# A minibinder against a DUF1249 domain-containing protein

The target was a DUF1249 domain-containing protein from Gammaproteobacteria, possibly a single domain of it.

Target sequence: MSHTIQRRHIHDLRRLHEVNYQLVMQLIPDMLNMGDAAVSRVREGDDLHLQIIERSPYTTALSLTHHFQAGSIRLPVPDLWLRVYHDVCVAEAIAQLDGNSPAHARAYDWHEGLDTDIKRKLNIFTEKWLRHCLQQGHSFHS

Starting binder: MIDYFIKLPLDKFPDKFIKYVIGMTEEELEEVLADIREEQGESPEDLEFELVALEFIVKKILRKKRQ

Modelled complex:
Amino acid sequence: MSHTIQRRHIHDLRRLHEVNYQLVMQLIPDMLNMGDAAVSRVREGDDLHLQIIERSPYTTALSLTHHFQAGSIRLPVPDLWLRVYHDVCVAEAIAQLDGNSPAHARAYDWHEGLDTDIKRKLNIFTEKWLRHCLQQGHSFHS
Amino acid sequence: MIDYFIKLPLDKFPDKFIKYVIGMTEEELEEVLADIREEQGESPEDLEFELVALEFIVKKILRKKRQ
Repeated sequence: MSHTIQRRHIHDLRRLHEVNYQLVMQLIPDMLNMGDAAVSRVREGDDLHLQIIERSPYTTALSLTHHFQAGSIRLPVPDLWLRVYHDVCVAEAIAQLDGNSPAHARAYDWHEGLDTDIKRKLNIFTEKWLRHCLQQGHSFHS
Repeated sequence: MIDYFIKLPLDKFPDKFIKYVIGMTEEELEEVLADIREEQGESPEDLEFELVALEFIVKKILRKKRQ
């Protein structure tokens, strides 16, 4: 019986980053020419909130999340921080943000992202969630 | 219990799960988190998204209660 090895490695993550770039650019086609904050509303789905956190010549850092109400608490979920590298056409989910603070987002250090398995799981989640948002009809300008 | 939530449609399970866990104590939330992580170790890759989403929710609520 041949042994099939399904291993997490850099090539799998790179392909995922390339897919996520395609998805995020479908969701946010005017990313380079829009304001720093926007909300996408659809008839049958939760509002999707976008915040541009940082703009650099070839990269954009942004957050995407829904806001859920639970009693008196407003909870951003999944509250993802994405970095988009326009020069190489990849996007990666780096971390789950805590409260959408840009200072807090910059405080995430490399150590939280060192485990390849955790990075892979976060970016698989991101792919499925971005597809879900697109399927629901979300767009930040069409 | 985790099985129930991961089978809900994607547009419904975050809201229903948040309402279910928001009133729990930190000890109860830690137990739910442990259950989610145990399920992650046993689950095929196709359930990874739902379990990660549940973990995110519990972690955010725990963080908020500890502030």

All structures and binding effects described here were computed rather than measured.

## The target's helical face

Summed up in a word, the prediction for V52T was "better". Val52, in the binder's fourth helix, had rested against the target's Phe125. Thr52 kept that contact and also reached the target's Lys121. Threonine is branched like valine but has a hydroxyl in place of one methyl group, which may have suited a site between an aromatic ring and a charged residue. This variant became the baseline, the design on which further replacements were made.

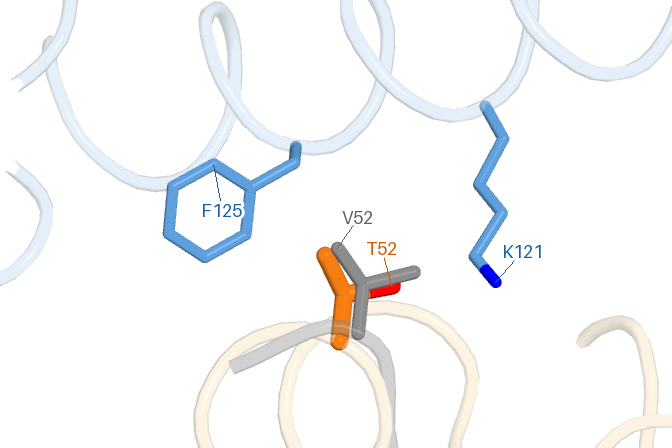
V52T beside the target's Lys121 and Phe125, with the old side chain in gray, the new one in orange and target residues in blue. Dashes in these pictures mark polar contacts in a single prediction; only those that persist from model to model count as bonds in the text.

The model suggested that L10I had little effect on recognition of the target. Leu10, in a binder loop, lay against the target's His132, and isoleucine did the same. Moving the branch point of the side chain apparently mattered little, and the baseline kept leucine.

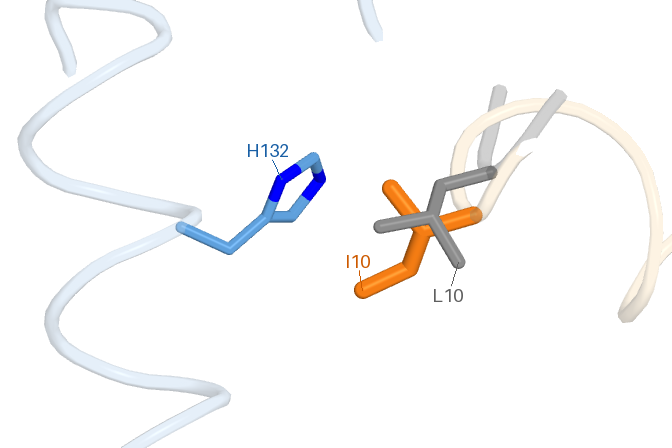
L10I and the target's His132.

## The charged borders

Together, K60L and I61L probably left the binder holding the target less tightly, according to the prediction. In the fourth helix, Lys60 had touched the target's Pro76 and formed a salt bridge with Asp79. Leu60 lay against Leu75, Pro76, Val77 and Asp98 of the target, but could not pair with a charge. Leu61 met Leu75 just as Ile61 had, and a salt bridge appeared between the binder's Glu48 and the target's Arg120. Leaving Asp79 without its partner was a plausible cause of the decline, although neither replacement was tried alone. Both were discarded.

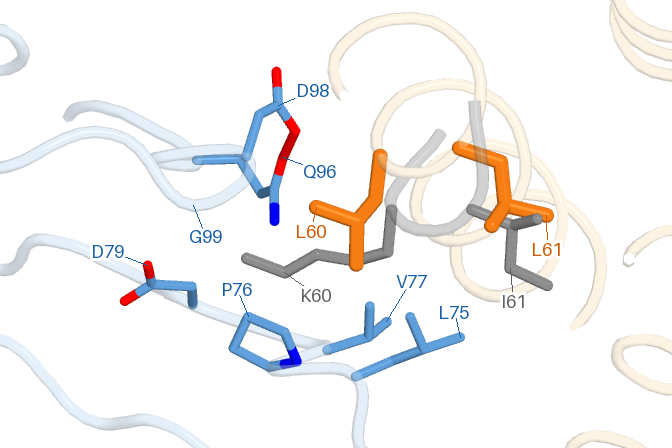
K60L and I61L among the target's Leu75, Pro76, Val77, Asp79 and Asp98.

In the Q40E variant, the predicted interaction with the target was preserved. Gln40, in the binder's third helix, had only grazed the target's Lys121, whereas Glu40 formed a salt bridge with it. Such pairs can yield little at the edge of an interface, where water already stabilizes both charges, and that may have been the case here. Glutamine was retained.

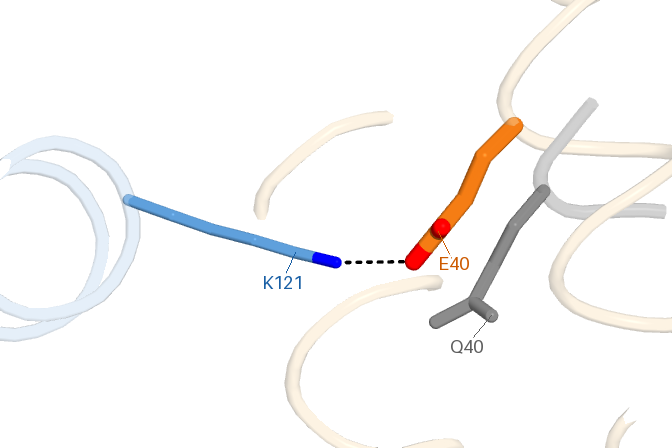
Q40E and the target's Lys121.

## The strand surface and the Phe125 ring

The I22D variant showed reduced predicted binding to the target. Ile22, in the binder's second helix, had covered Ala70 and Ile73 on the target's strands. Asp22 still touched Ala70 and made a hydrogen bond to the backbone of the target's Gly71, but it lost Ile73. The binder also shifted, and its Ile18 came against Ala70. A short, charged side chain was probably a poor substitute on this nonpolar patch, even with the new hydrogen bond, and the replacement was dropped.

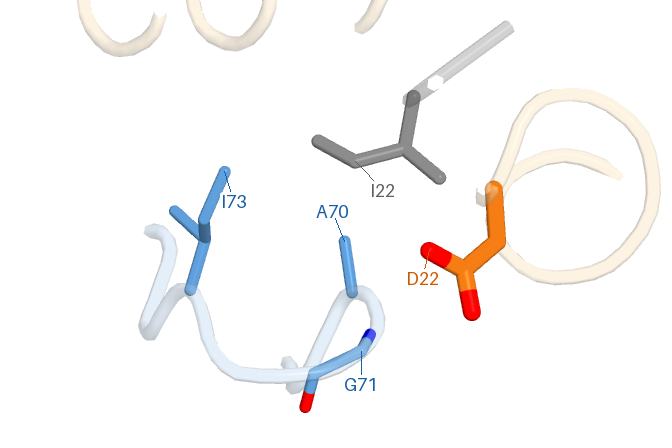
I22D with the target's Ala70, Gly71 and Ile73.

A53M, in the binder's fourth helix, raised the predicted affinity. Ala53 had scarcely reached the target's Phe125, while Met53 settled against it. Methionine is long and flexible, and its sulfur interacts well with aromatic rings, so it likely filled space that a methyl group had left open. Met53 joined Thr52 in the baseline.

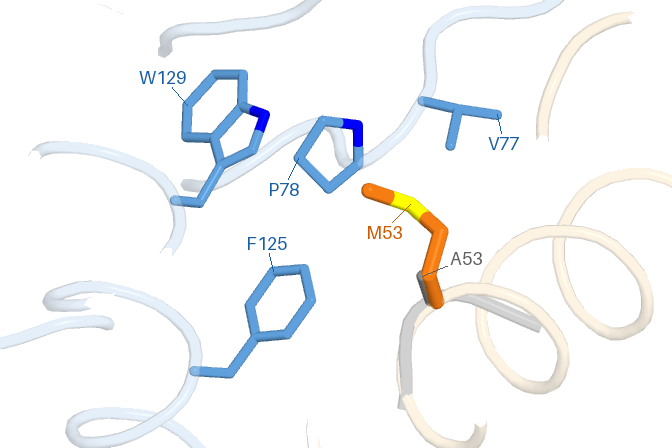
A53M near the target's Val77, Pro78, Phe125 and Trp129.

## The acidic loop, Phe68 and His132

For D11N and D15N together, the one-word prediction was "better". The binder's Asp11, in a loop, had been in marginal contact with the target's Asp46, and Asp15, in the second helix, had leaned on the target's Phe68. Asn11 formed a hydrogen bond to the backbone of the target's Glu44. Asn15 kept the Phe68 contact and made a hydrogen bond to Asp46. Elsewhere, the binder's Phe56 lost touch with the target's Leu122.

Asparagine is close to aspartate in shape, but is neutral and donates hydrogen bonds. The pair therefore probably exchanged repulsion for attraction beside the target's acidic loop, though their separate contributions were not resolved. Both entered the baseline.

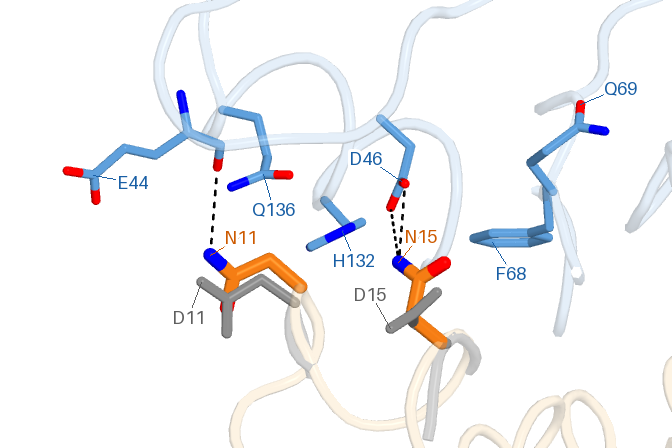
D11N and D15N near the target's Glu44, Asp46 and Phe68.

The model suggested that L10I combined with E39M left recognition of the target much as it was. Ile10 again took over the contact with the target's His132. Position 39, in the binder's third helix, had no lasting contact with the target as either glutamate or methionine, so the interface had little reason to respond. Neither replacement was kept.

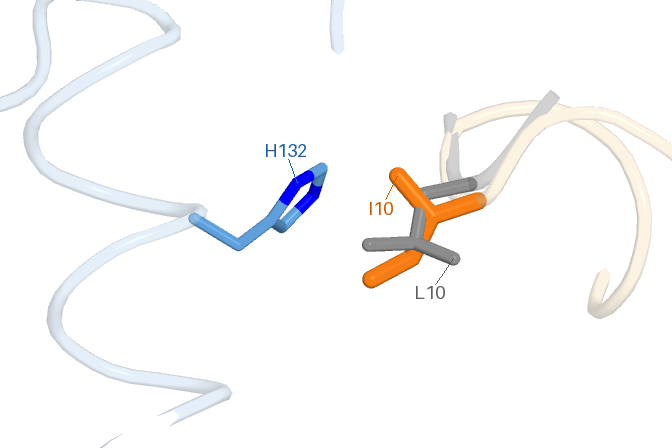
L10I, from the variant also carrying E39M, beside the target's His132.

P14R was predicted to leave the binder holding the target far less tightly. Pro14, in the binder's second helix, had sat against the target's Phe68. Arg14 gave up that contact for a salt bridge with the target's Asp46, and the binder's Asn15 lost its hydrogen bond to the same aspartate. Proline offers a compact, nonpolar ring to an aromatic neighbor and also restrains the backbone. The salt bridge apparently could not make up for losing these properties, and proline stayed.

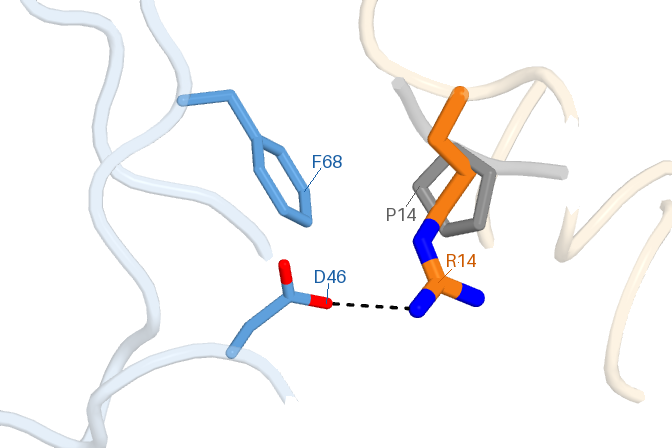
P14R with the target's Asp46 and Phe68.

## The rim near Lys121 and Lys128

In the E45N variant, the computed interaction with the target was essentially maintained. Both Glu45 and Asn45, in the binder's fourth helix, merely brushed the target's Lys128. The negative charge seemed to contribute little at so loose a contact, and the baseline was left alone.

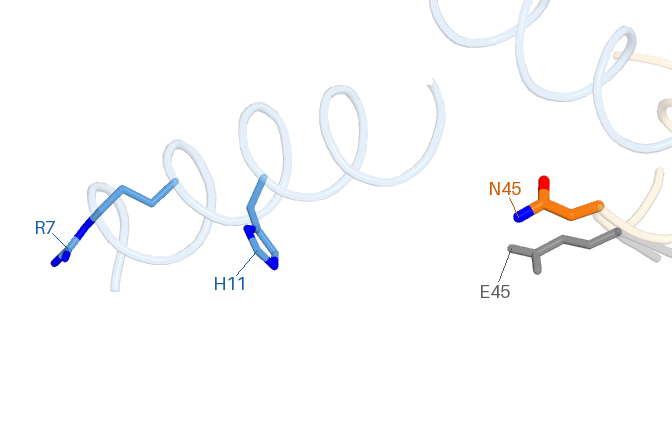
E45N with the target's Arg7 and His11.

The E48M variant showed about the same predicted binding as the baseline. Glu48, in the same helix, had made only a glancing contact with the target's Lys121, and Met48 found no consistent partner. Unlike position 53, this site apparently offered methionine no surface to settle on, and the replacement was not adopted.

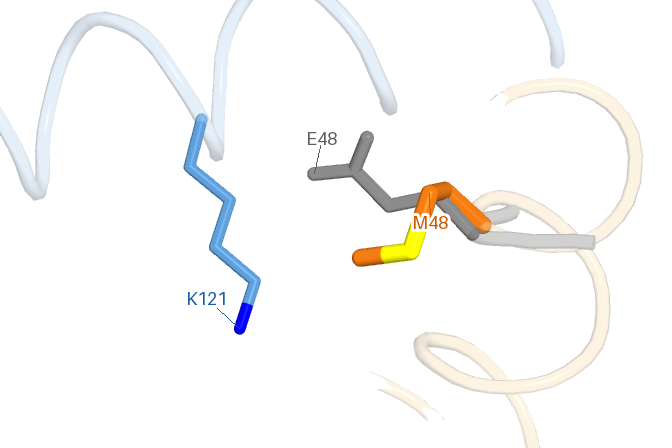
E48M and the target's Lys121.

E48D kept the predicted affinity roughly unchanged. The shorter Asp48 lost the slight contact with the target's Lys121, and the binder shifted. Its Pro44 came against the target's Arg120 and Lys121, and its Leu47 against Ile124. Meanwhile, its Asn15 moved off the target's Phe68, and its Lys60 no longer nestled against Asp79. These gains and losses may have canceled out. Glu48 remained, although neither replacement suggested that it was important.

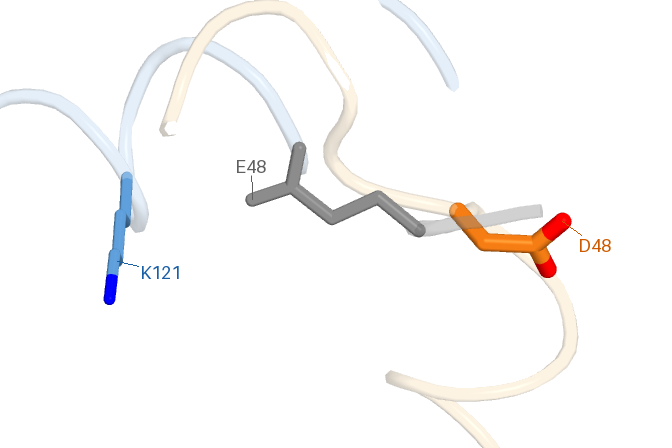
E48D and the target's Lys121.

## Positions facing His132 and Phe68

In a word, the prediction for L10M was "neutral". Met10 lay against the target's His132, as leucine and isoleucine had. This loop position seemed to accept nonpolar side chains of similar size, branched or not, and Leu10 was retained.

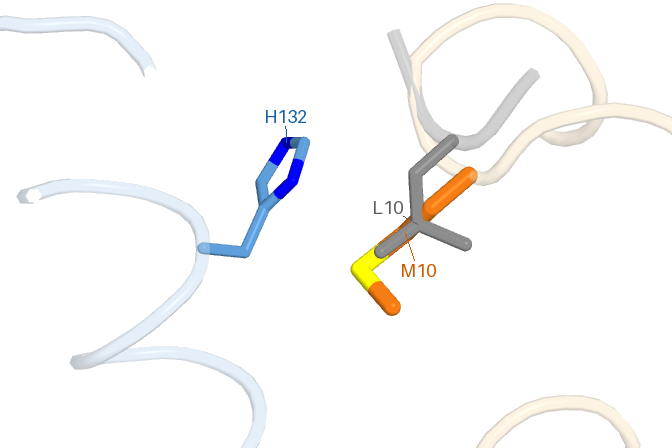
L10M and the target's His132.

The model suggested that L10I together with P14R hindered recognition of the target. Ile10 preserved the contact with the target's His132. Arg14 formed a salt bridge with the target's Asp46 and a hydrogen bond to the backbone of Val77, but again abandoned Phe68. Since L10I had been neutral alone and P14R harmful, the arginine was the likely cause. The hydrogen bond from Asn15 was not lost this time, which pointed toward the missing proline as the common problem. The pair was set aside.

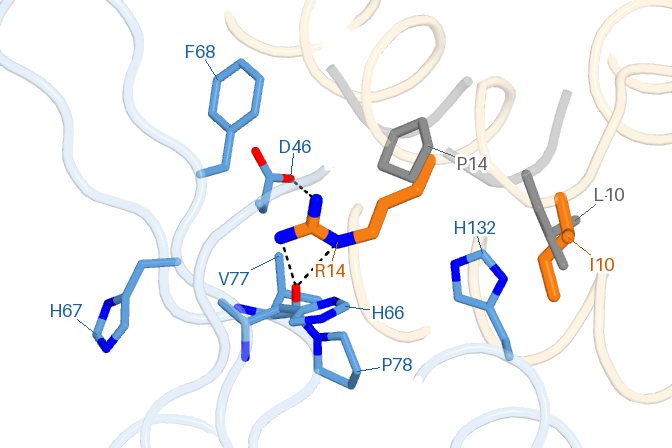
P14R and L10I with the target's Asp46, Phe68, Val77 and His132.

With P14R and K59L, the binder probably held the target less tightly, as modelled. Arg14 again traded the target's Phe68 for Asp46 and the Val77 backbone. Position 59, in the fourth helix, did not reliably touch the target as lysine or leucine.

Other contacts were rearranged. The binder's Lys19 met Phe68, its Glu48 paired with Arg120, and its Thr52 touched Lys121. However, its Asn15 lost the hydrogen bond to Asp46, Ile22 left Ala70, and Phe56 left Pro78. The decline fit the other Arg14 variants, although the contacts did not clearly explain why it was largest for P14R alone. Neither replacement was carried forward.

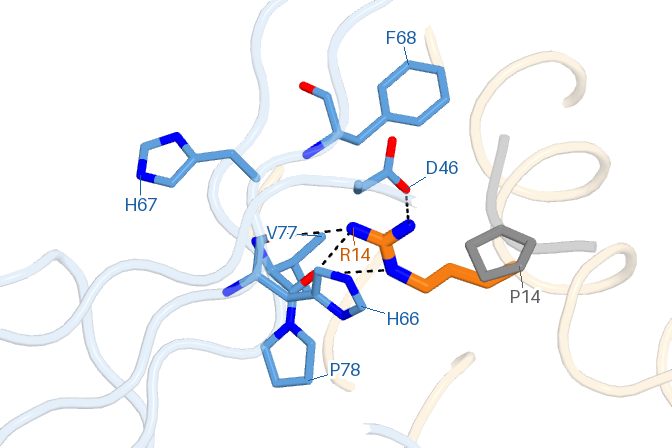
P14R, from the variant also carrying K59L, near the target's Asp46, Phe68 and Val77.

## The aromatic patch at Phe125 and Trp129

In the F49M variant, the predicted interaction with the target was weakened. Phe49, in the binder's fourth helix, had lain against the target's Phe125, Lys128 and Trp129, and Met49 touched the same residues. Nearby, the binder's Met53 gained contact with the target's Val77, while its Lys60 lost contact with Leu75. These changes did not readily account for the result. A broad, rigid ring may simply have matched the aromatic surface better than a slender, flexible chain. Phe49 was kept.

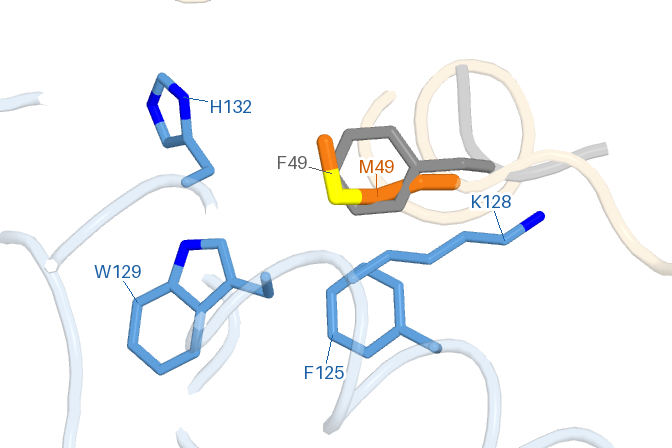
F49M among the target's Phe125, Lys128, Trp129 and His132.

## The resulting interface

The best design carried D11N, D15N, V52T and A53M. It was predicted to bind far better than the starting binder, and its interface was modelled with confidence.

Final binder: MIDYFIKLPLNKFPNKFIKYVIGMTEEELEEVLADIREEQGESPEDLEFELTMLEFIVKKILRKKRQ

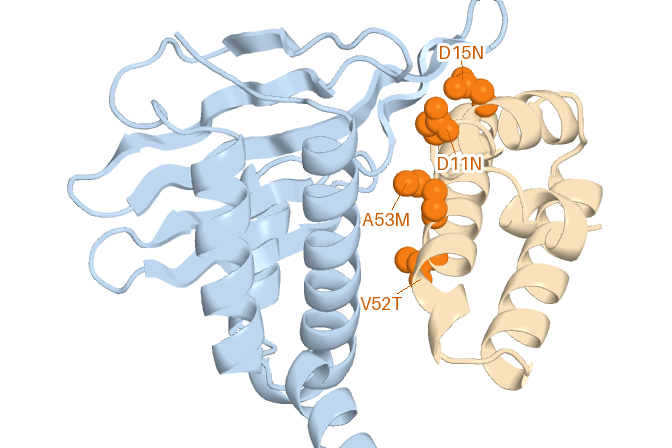
The whole final complex, with the target in pale blue, the binder in pale orange and side chains that differ from the start as orange spheres.

On the target's helical face, the predictions favored close packing around Phe125: an aromatic ring at binder position 49, a small threonine at 52 and a longer, nonpolar methionine at 53. The binder's Phe56 also met this residue, but was never varied. Against the target's His132, leucine, isoleucine and methionine served about equally at position 10.

Along the target's strands, they favored nonpolar cover, with the binder's Pro14 on Phe68 and Ile22 on Ala70 and Ile73. The binder's Ile18 and Ile61 on Leu75, and Ile57 on Val77, extended that surface, though none was tested individually. The target's acidic loops were best matched by neutral hydrogen-bond donors at positions 11 and 15, facing Glu44 and Asp46, and probably by a positive charge at 60, facing Asp79.

The changes to avoid, by these predictions, were arginine at 14, aspartate at 22, methionine at 49 and the paired leucines at 60 and 61. The replacements tried at peripheral positions 39, 40, 45 and 48 made little difference. Overall, the predictions favored filling space beside Phe125 and removing negative charge near Asp46, and they did not reward new salt bridges or hydrogen bonds gained at the expense of nonpolar packing.